The target is a ClpX-type ZB domain-containing protein from Pseudonocardiaceae, and the sequence used here may be just one domain of it.

Target sequence: MSTVGEQTPITLADLPILSSFPSWRGFALHSLVIVAVYRCVVCDRPRESTMVATRGECGELICPKCFAHLVRTENRGLPHQLD

Its binding site combines a strand open to backbone pairing, a hydrophobic patch, and a helix bearing positively charged side chains. A 64-residue minibinder meets it with a strand, a loop and a helix.

Starting binder: PYFLEIEIDKKNIDIKLIQLKSGKVQRFWMMISRKDYDFTAEDIVLIFRAIGIEPKNVVVRDLQ

The predicted pose of the binder on its target:
Amino acid sequence: MSTVGEQTPITLADLPILSSFPSWRGFALHSLVIVAVYRCVVCDRPRESTMVATRGECGELICPKCFAHLVRTENRGLPHQLD
Amino acid sequence: PYFLEIEIDKKNIDIKLIQLKSGKVQRFWMMISRKDYDFTAEDIVLIFRAIGIEPKNVVVRDLQ
Repeated sequence: MSTVGEQTPITLADLPILSSFPSWRGFALHSLVIVAVYRCVVCDRPRESTMVATRGECGELICPKCFAHLVRTENRGLPHQLD
Repeated sequence: PYFLEIEIDKKNIDIKLIQLKSGKVQRFWMMISRKDYDFTAEDIVLIFRAIGIEPKNVVVRDLQ
């Protein structure tokens, strides 16, 4: 296993969480202590914010834009995985 | 109740979520860098509503 070479966090464990809000369908919204740079697993781009969403037990990081798109997709009745 | 203030400029989106409860005020500040993507106040409102936060009032200041 390797932890070397990770420059941009891709999981919640690597971020300075200030608080967490209620979850939506297995996704949670968090605020960070300070502005952080992280990599969104959906768009695969580095993002910079104090606001970040996570998915599942692994805490995969999702930027606010991608989270908004996921919410819009569900509101239109498109299917997604049930957990 | 919740009140939402969103300030958008060329570089950042600043978000203030204000909660009034039992005569007390709690403020949450968040910031999103706008660098390589287009993100709107409507996106932010949608996110908060999805997690069960319905603002009584939303103020948006678009400075650029």

Binding has not been measured, so every structure and effect described here is a computed prediction. Each candidate is made from, and compared with, the best design so far, called the reference. Replacements are always in the binder, and target residues are identified as such.

## Candidate 1

Binder Tyr37 rests on target Arg47 and Lys65, and binder Leu46 on target Ala68, Val71 and Arg72. What follows from changing tyrosine 37 to glutamine and leucine 46 to valine?

The candidate ranks lower than the starting design. Val46 keeps the same partners, but Gln37 finds no lasting one, and the binder shifts, drawing its Ile32 off target Met51 and Pro64. That lost packing may be the cost.

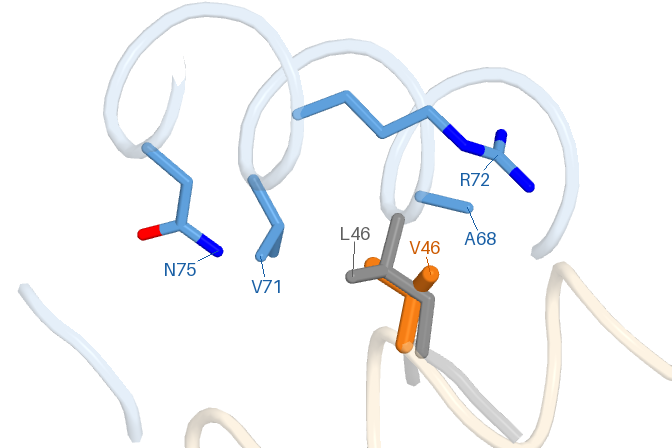
Leucine 46 (gray) to valine (orange), with target Ala68, Val71, Arg72 and Asn75 in blue. Only one of the repeated predictions is pictured each time, with dashes for its possible hydrogen bonds; the discussion ignores those that don't recur across predictions.

## Candidate 2

Binder Met31 touches target Val35 and pairs its backbone with target Thr50, while binder Glu42 only grazes target Arg72. How does the design respond to methionine 31 to asparagine and glutamate 42 to glycine?

It scores far below the reference, and the binder can no longer be placed reliably. Asparagine may unsettle the strand, or glycine the helix, but there are no contacts to judge by.

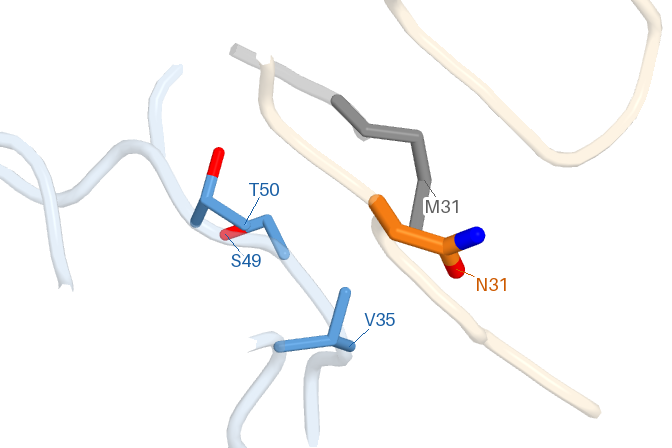
Methionine 31 to asparagine, overlaid on the earlier pose beside target Val35, Ser49 and Thr50.

## Candidate 3

What about methionine 30 to asparagine with isoleucine 51 to tryptophan? The methionine lies against target Ser31 and Met51, the isoleucine against target Phe21 and Leu29.

This pair is predicted to be strongly deleterious, and no dependable arrangement of the complex emerges. Tryptophan could crowd the hydrophobic patch, and asparagine could weaken the strand's packing.

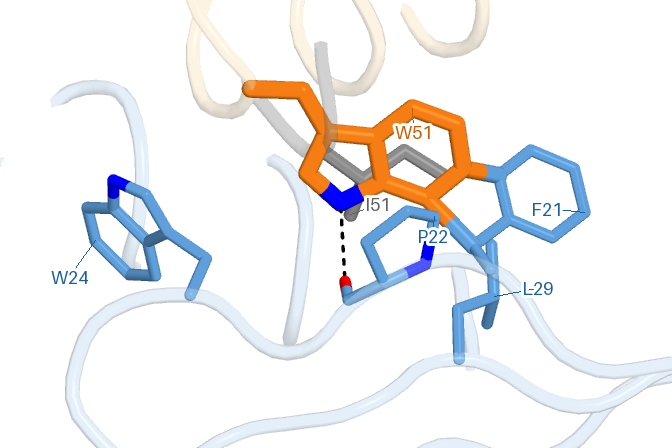
Isoleucine 51 to tryptophan, near target Phe21, Pro22, Trp24 and Leu29.

## Candidate 4

Binder Ile32 sits on target Met51 and Pro64, and binder Leu46 on the target helix around Val71. Do isoleucine 32 to valine and leucine 46 to arginine change the ranking?

The candidate ranks about level with the reference. Val32 trades target Pro64 for Ser49. Arg46 brings a like charge near target Arg72, which loses its salt bridge to binder Asp43, but new contacts with target Lys65 may compensate.

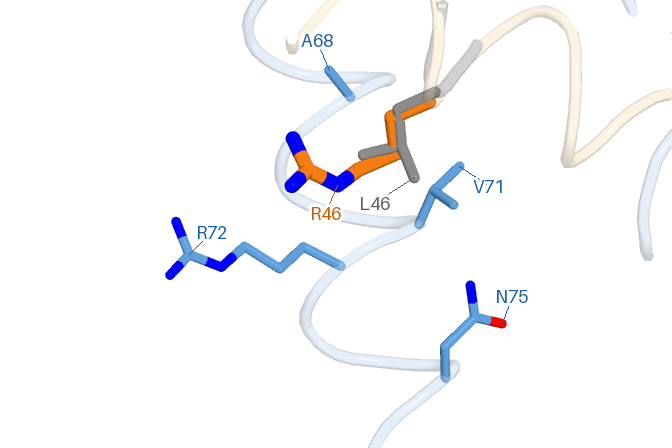
Leucine 46 to arginine, facing target Ala68, Val71, Arg72 and Asn75.

## Candidate 5

Suppose the replacements are methionine 31 to isoleucine, beside target Val35 and Thr50, and isoleucine 51 to valine, on target Phe21 and Leu29. What is the effect?

It is predicted to be neutral. Ile31 preserves the hydrogen bonds to target Thr50, which come from the binder's backbone and need no methionine. Val51 stays in hydrophobic company, meeting target Pro22, Leu29 and Phe67.

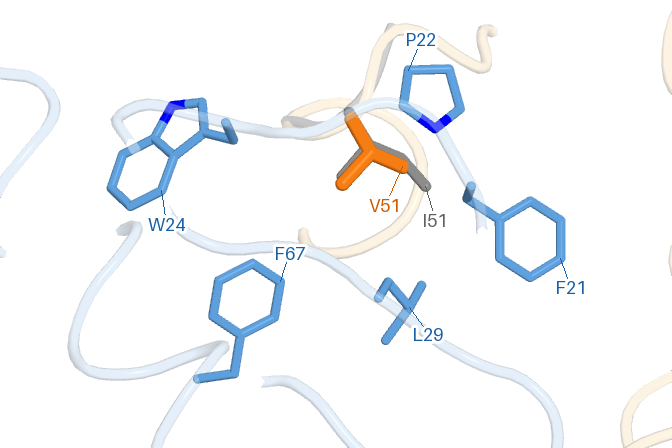
Isoleucine 51 to valine, among target Phe21, Pro22, Leu29 and Phe67.

## Candidate 6

Binder Ser33 pairs its backbone with target Glu48, and binder Tyr37 leans on target Arg47 and Lys65. Where do serine 33 to lysine and tyrosine 37 to aspartate leave the design?

It comes out behind in the prediction. Although the new charges look complementary to the target's, neither residue holds a contact. The binder moves and its Met31 loses the hydrogen bonds to target Thr50, so disrupted strand pairing is a likely cause.

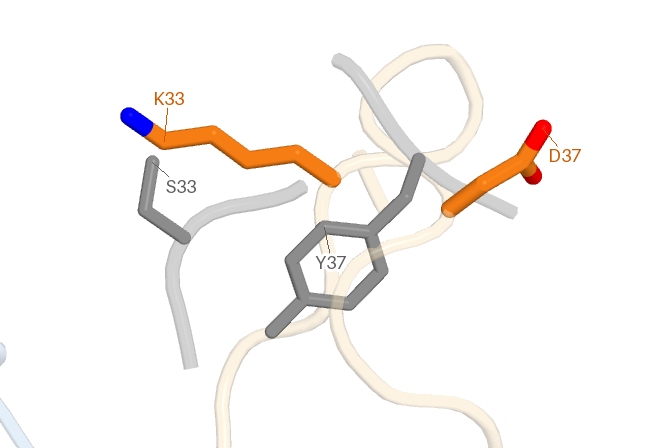
Tyrosine 37 to aspartate and serine 33 to lysine, with the old binder overlaid on the new pose and no target residue near enough to draw.

## Candidate 7

How does methionine 31 to phenylalanine fare alongside isoleucine 51 to valine? The first old side chain meets target Val35, the second target Phe21 and Leu29.

The candidate scores on a par with the reference. Phe31 retains both the packing and the backbone bonds, while Val51 reaches target Phe21, Pro22, Leu29 and Phe67. Binder Phe28 leaves target Phe21, but the hydrophobic coverage apparently remains sufficient.

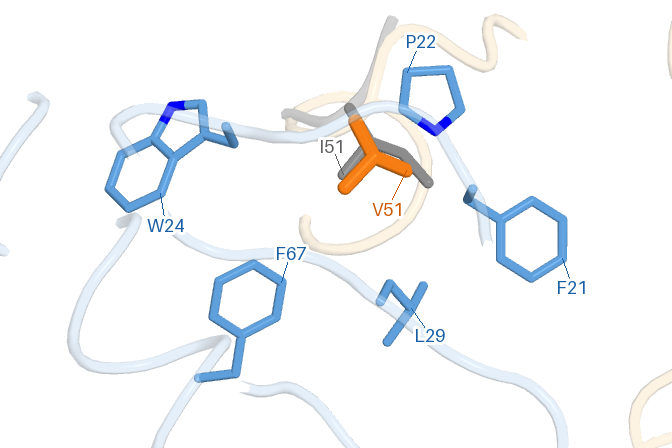
Isoleucine 51 to valine, with target Phe21, Pro22, Trp24, Leu29 and Phe67.

## Candidate 8

Binder Trp29 only brushes target Thr50, whereas binder Phe39 presses on target Pro64 and Lys65. What comes of tryptophan 29 to aspartate and phenylalanine 39 to isoleucine?

This design is predicted to bind more tightly and becomes the reference. Asp29 stays peripheral and Ile39 keeps the same partners. Nearby, binder Asp36 gains a hydrogen bond to target Arg47, and binder Tyr37 and Asp43 add contacts with target Lys65. The smaller residue at 39 may let the loop settle closer, though neither replacement is tested alone.

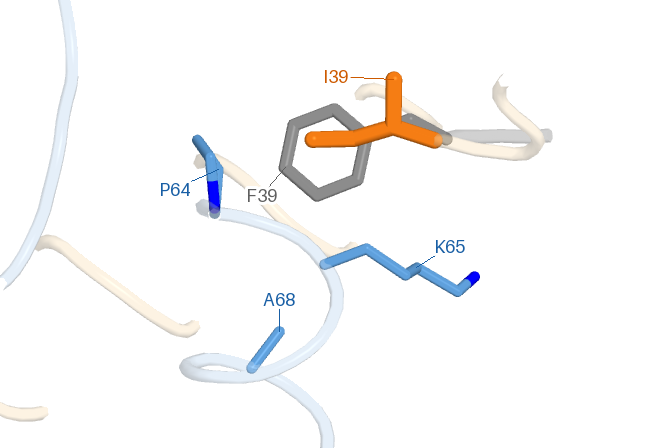
Phenylalanine 39 to isoleucine, beside target Pro64, Lys65 and Ala68.

## Candidate 9

Binder Tyr37 now touches target Arg47, Cys63 and Lys65, hydrogen bonding to the lysine's backbone, and binder Glu42 skims target Arg72. What do tyrosine 37 to tryptophan and glutamate 42 to asparagine do?

Together they are predicted to be deleterious. Trp37 adds target Pro64 but lacks the hydrogen bond, and binder Asp43 no longer lies against target Lys65. Asn42 remains marginal, so the larger ring may be an awkward fit for the loop.

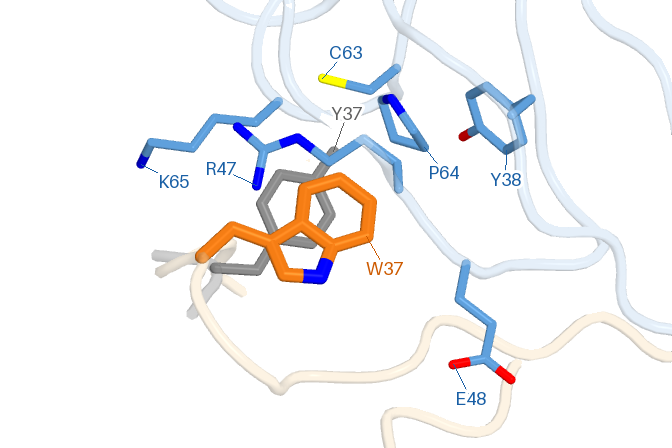
Tyrosine 37 to tryptophan, near target Arg47, Cys63, Pro64 and Lys65.

## Candidate 10

Do glutamate 42 to arginine and phenylalanine 48 to leucine matter? The glutamate is at the fringe of target Arg72, and the phenylalanine contacts target Leu29 and Met51.

Predicted binding is essentially unchanged. Arg42 stays at the fringe and Leu48 scarcely reaches target Leu29. Binder Ile44 takes over from Ile47 on target Met51, suggesting that neighbors can share this packing.

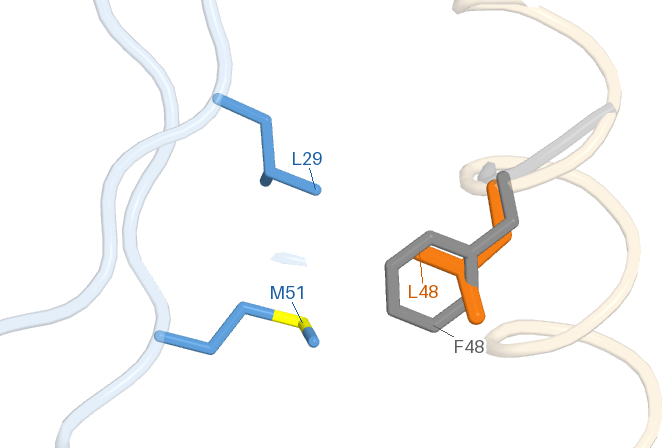
Phenylalanine 48 to leucine, opposite target Leu29 and Met51.

## Candidate 11

Binder Phe28 covers target Ser19 and Phe21, and binder Met31 adjoins target Val35 and Thr50. What happens with phenylalanine 28 to glutamine and methionine 31 to phenylalanine?

The prediction is a near tie with the reference. Gln28 hydrogen bonds to target Ser19, perhaps making up for the missing ring, and Phe31 again leaves the strand pairing intact.

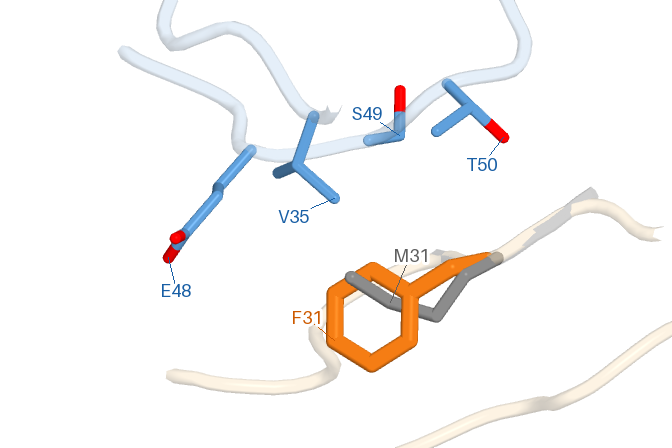
Methionine 31 to phenylalanine, alongside target Val35, Glu48, Ser49 and Thr50.

## Candidate 12

In the binder's helix, Phe48 faces target Leu29 and Met51, and Ala50 faces target Trp24 and Val71. How do phenylalanine 48 to tyrosine and alanine 50 to lysine play out?

The candidate is predicted to bind more weakly. Both positions keep their partners and Lys50 adds a salt bridge to target Glu74, so the contacts do not explain it. One possibility is the cost of stripping water from polar groups beside a hydrophobic surface.

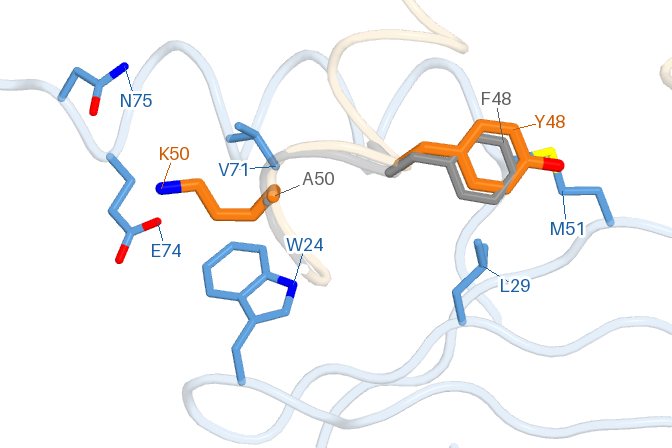
Alanine 50 to lysine and phenylalanine 48 to tyrosine, with target Trp24, Leu29, Met51, Val71 and Glu74.

## Candidate 13

Binder Asp43 forms salt bridges with target Lys65 and Arg72, while binder Ala50 nestles against target Trp24 and Val71. What results from aspartate 43 to asparagine and alanine 50 to valine?

The pair is predicted to be neutral. Asn43 hydrogen bonds to target Arg72, which also picks up a salt bridge from binder Glu42, and Val50 extends to target Phe67. These gains may offset the lost charge.

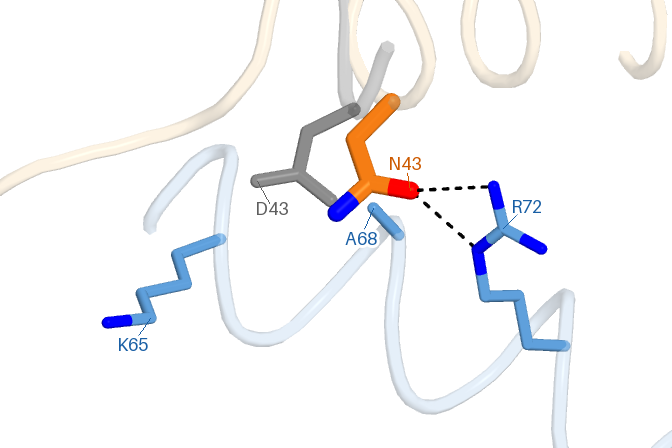
Aspartate 43 to asparagine, facing target Lys65, Ala68 and Arg72.

## Candidate 14

Take phenylalanine 28 to arginine, over target Ser19 and Phe21, with isoleucine 32 to valine, over target Ser49, Met51 and Pro64. Where does this candidate rank?

It stands roughly even with the reference. Arg28 still lies on target Phe21, and Val32 gives up only target Pro64. Fresh packing by binder Ile44 and Phe48 may balance the losses.

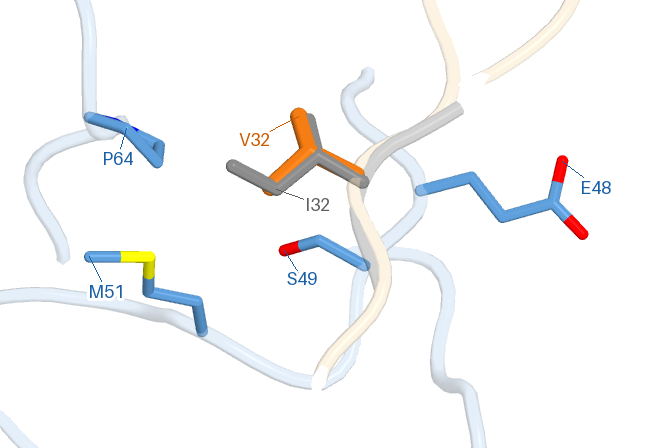
Isoleucine 32 to valine, near target Glu48, Ser49, Met51 and Pro64.

## Candidate 15

Binder Asp36 hydrogen bonds through its backbone to target Arg47, and binder Ile51 meets target Phe21, Leu29 and Phe67. What should we expect from aspartate 36 to arginine and isoleucine 51 to threonine?

The ranking hardly moves. The backbone bond survives the charge reversal. Thr51 retains only target Leu29, but binder Phe48 now reaches target Phe21, possibly covering for it.

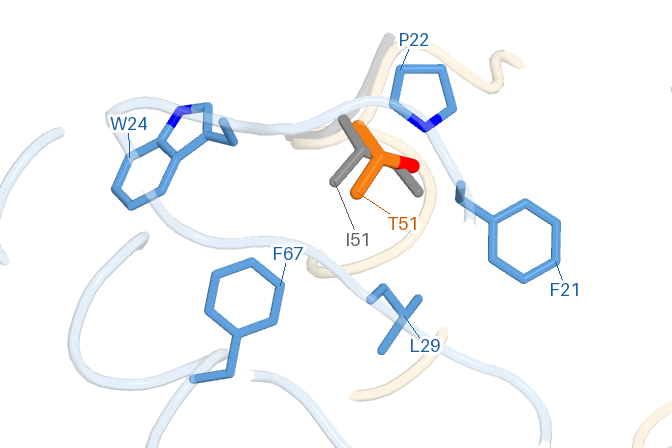
Isoleucine 51 to threonine, among target Phe21, Pro22, Leu29 and Phe67.

## Candidate 16

How do phenylalanine 28 to isoleucine and tyrosine 37 to asparagine compare with the reference? There, the first ring rests on target Ser19 and Phe21, the second on target Arg47, Cys63 and Lys65.

The candidate comes out ahead in the prediction, and both replacements carry forward. Ile28 keeps target Phe21 and Asn37 keeps target Arg47. Binder Asp38 exchanges its backbone hydrogen bond to target Lys65 for a salt bridge. That charge pairing may supply the gain, though either replacement could be responsible.

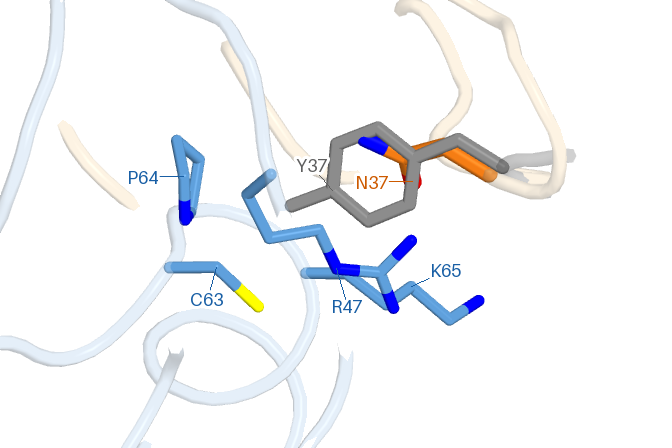
Tyrosine 37 to asparagine, beside target Arg47, Cys63, Pro64 and Lys65.

## Candidate 17

Binder Phe48 still contacts target Leu29 and Met51, and binder Ala50 target Trp24 and Val71. What is the effect of phenylalanine 48 to tyrosine with alanine 50 to asparagine?

The design scores below the reference. Both positions hold their partners and Asn50 hydrogen bonds to target Trp24, but binder Ile47 loses target Met51. Added polarity again seems costly, though with Tyr48 in both this candidate and candidate 12, the two positions cannot be separated.

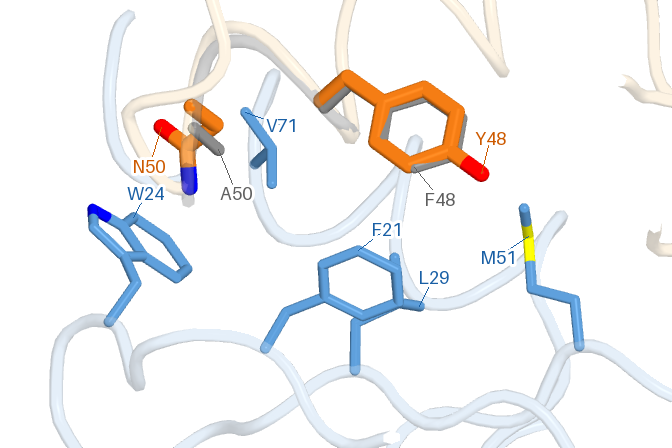
Alanine 50 to asparagine and phenylalanine 48 to tyrosine, with target Phe21, Trp24, Leu29, Met51 and Val71.

## Candidate 18

Binder Gln26 has no consistent partner, while binder Ile51 lies on target Phe21, Leu29 and Phe67. What do glutamine 26 to arginine and isoleucine 51 to valine bring?

This candidate ranks higher and takes over as the reference. Val51 adds target Pro22, binder Phe48 gains target Phe21, and Arg26 stays off the interface. Valine may fit more snugly, but it appeared in two neutral candidates, so the benefit could depend on Arg26 or the replacements adopted since.

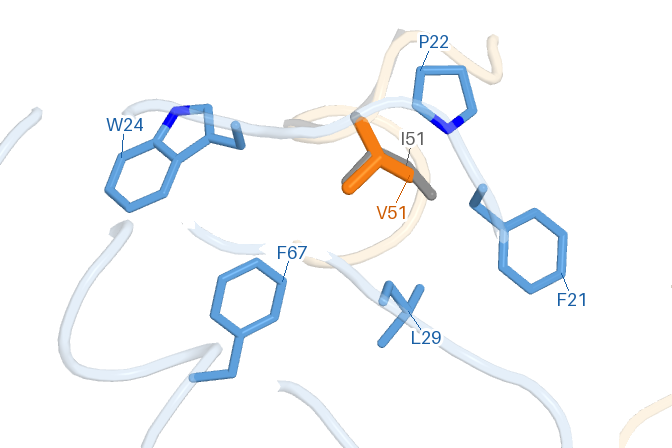
Isoleucine 51 to valine, set against target Phe21, Pro22, Trp24, Leu29 and Phe67.

## Candidate 19

Binder Met30 touches target Ser31, and binder Val51 sits among target Phe21, Pro22, Leu29 and Phe67. What follows from methionine 30 to lysine and valine 51 to glutamate?

The design is predicted to bind far more weakly. Lys30 hydrogen bonds to target Ser31 and touches target Met51, but Glu51 loses target Pro22 and Phe67, and binder Ile28, Ile32 and Ile47 each shed a hydrophobic contact. Placing charges against this nonpolar surface is probably the problem.

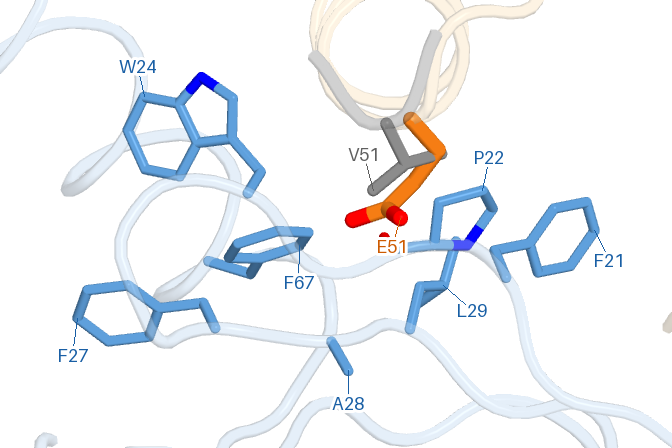
Valine 51 to glutamate, near target Phe21, Pro22, Trp24, Leu29 and Phe67.

## The resulting design

Candidate 18 is the best overall, ranking far higher than the start, with a confidently predicted interface. It carries glutamine 26 to arginine, phenylalanine 28 to isoleucine, tryptophan 29 to aspartate, tyrosine 37 to asparagine, phenylalanine 39 to isoleucine and isoleucine 51 to valine.

Final binder: PYFLEIEIDKKNIDIKLIQLKSGKVRRIDMMISRKDNDITAEDIVLIFRAVGIEPKNVVVRDLQ

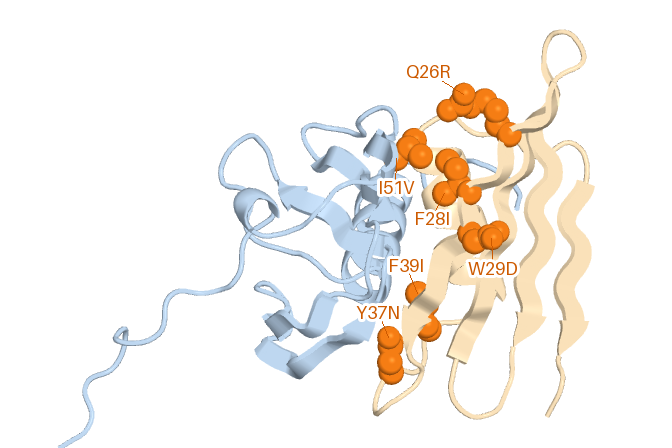
The whole final complex, with the target pale blue, the binder pale orange and side chains that differ from the start as orange spheres.

## What this target wants

The predictions favor a binder strand whose positions 31 and 33 pair with the backbone of target Thr50 and Glu48. Methionine, isoleucine or phenylalanine serves at 31, and isoleucine or valine at 32. Beyond the strand, the favored design has Asn37 on target Arg47, Ile39 on target Pro64, and aspartates at 38 and 43 facing target Lys65 and Arg72, although asparagine is tolerated at 43.

They also favor nonpolar cover for target Phe21, Trp24, Leu29, Met51, Phe67 and Val71. The binder supplies it with Ile28, Leu46 and Ile47, phenylalanine or leucine at 48, alanine or valine at 50, and compact valine or isoleucine at 51.

Because the replacements come in pairs, the warnings do too. The largest predicted losses follow asparagine or lysine at binder position 30 combined with a bulky or charged residue at 51, and asparagine at 31 combined with glycine at 42. The predictions also disfavor tyrosine at 48 with a polar residue at 50, tryptophan at 37 with asparagine at 42, and combinations that pull the binder's strand out of place.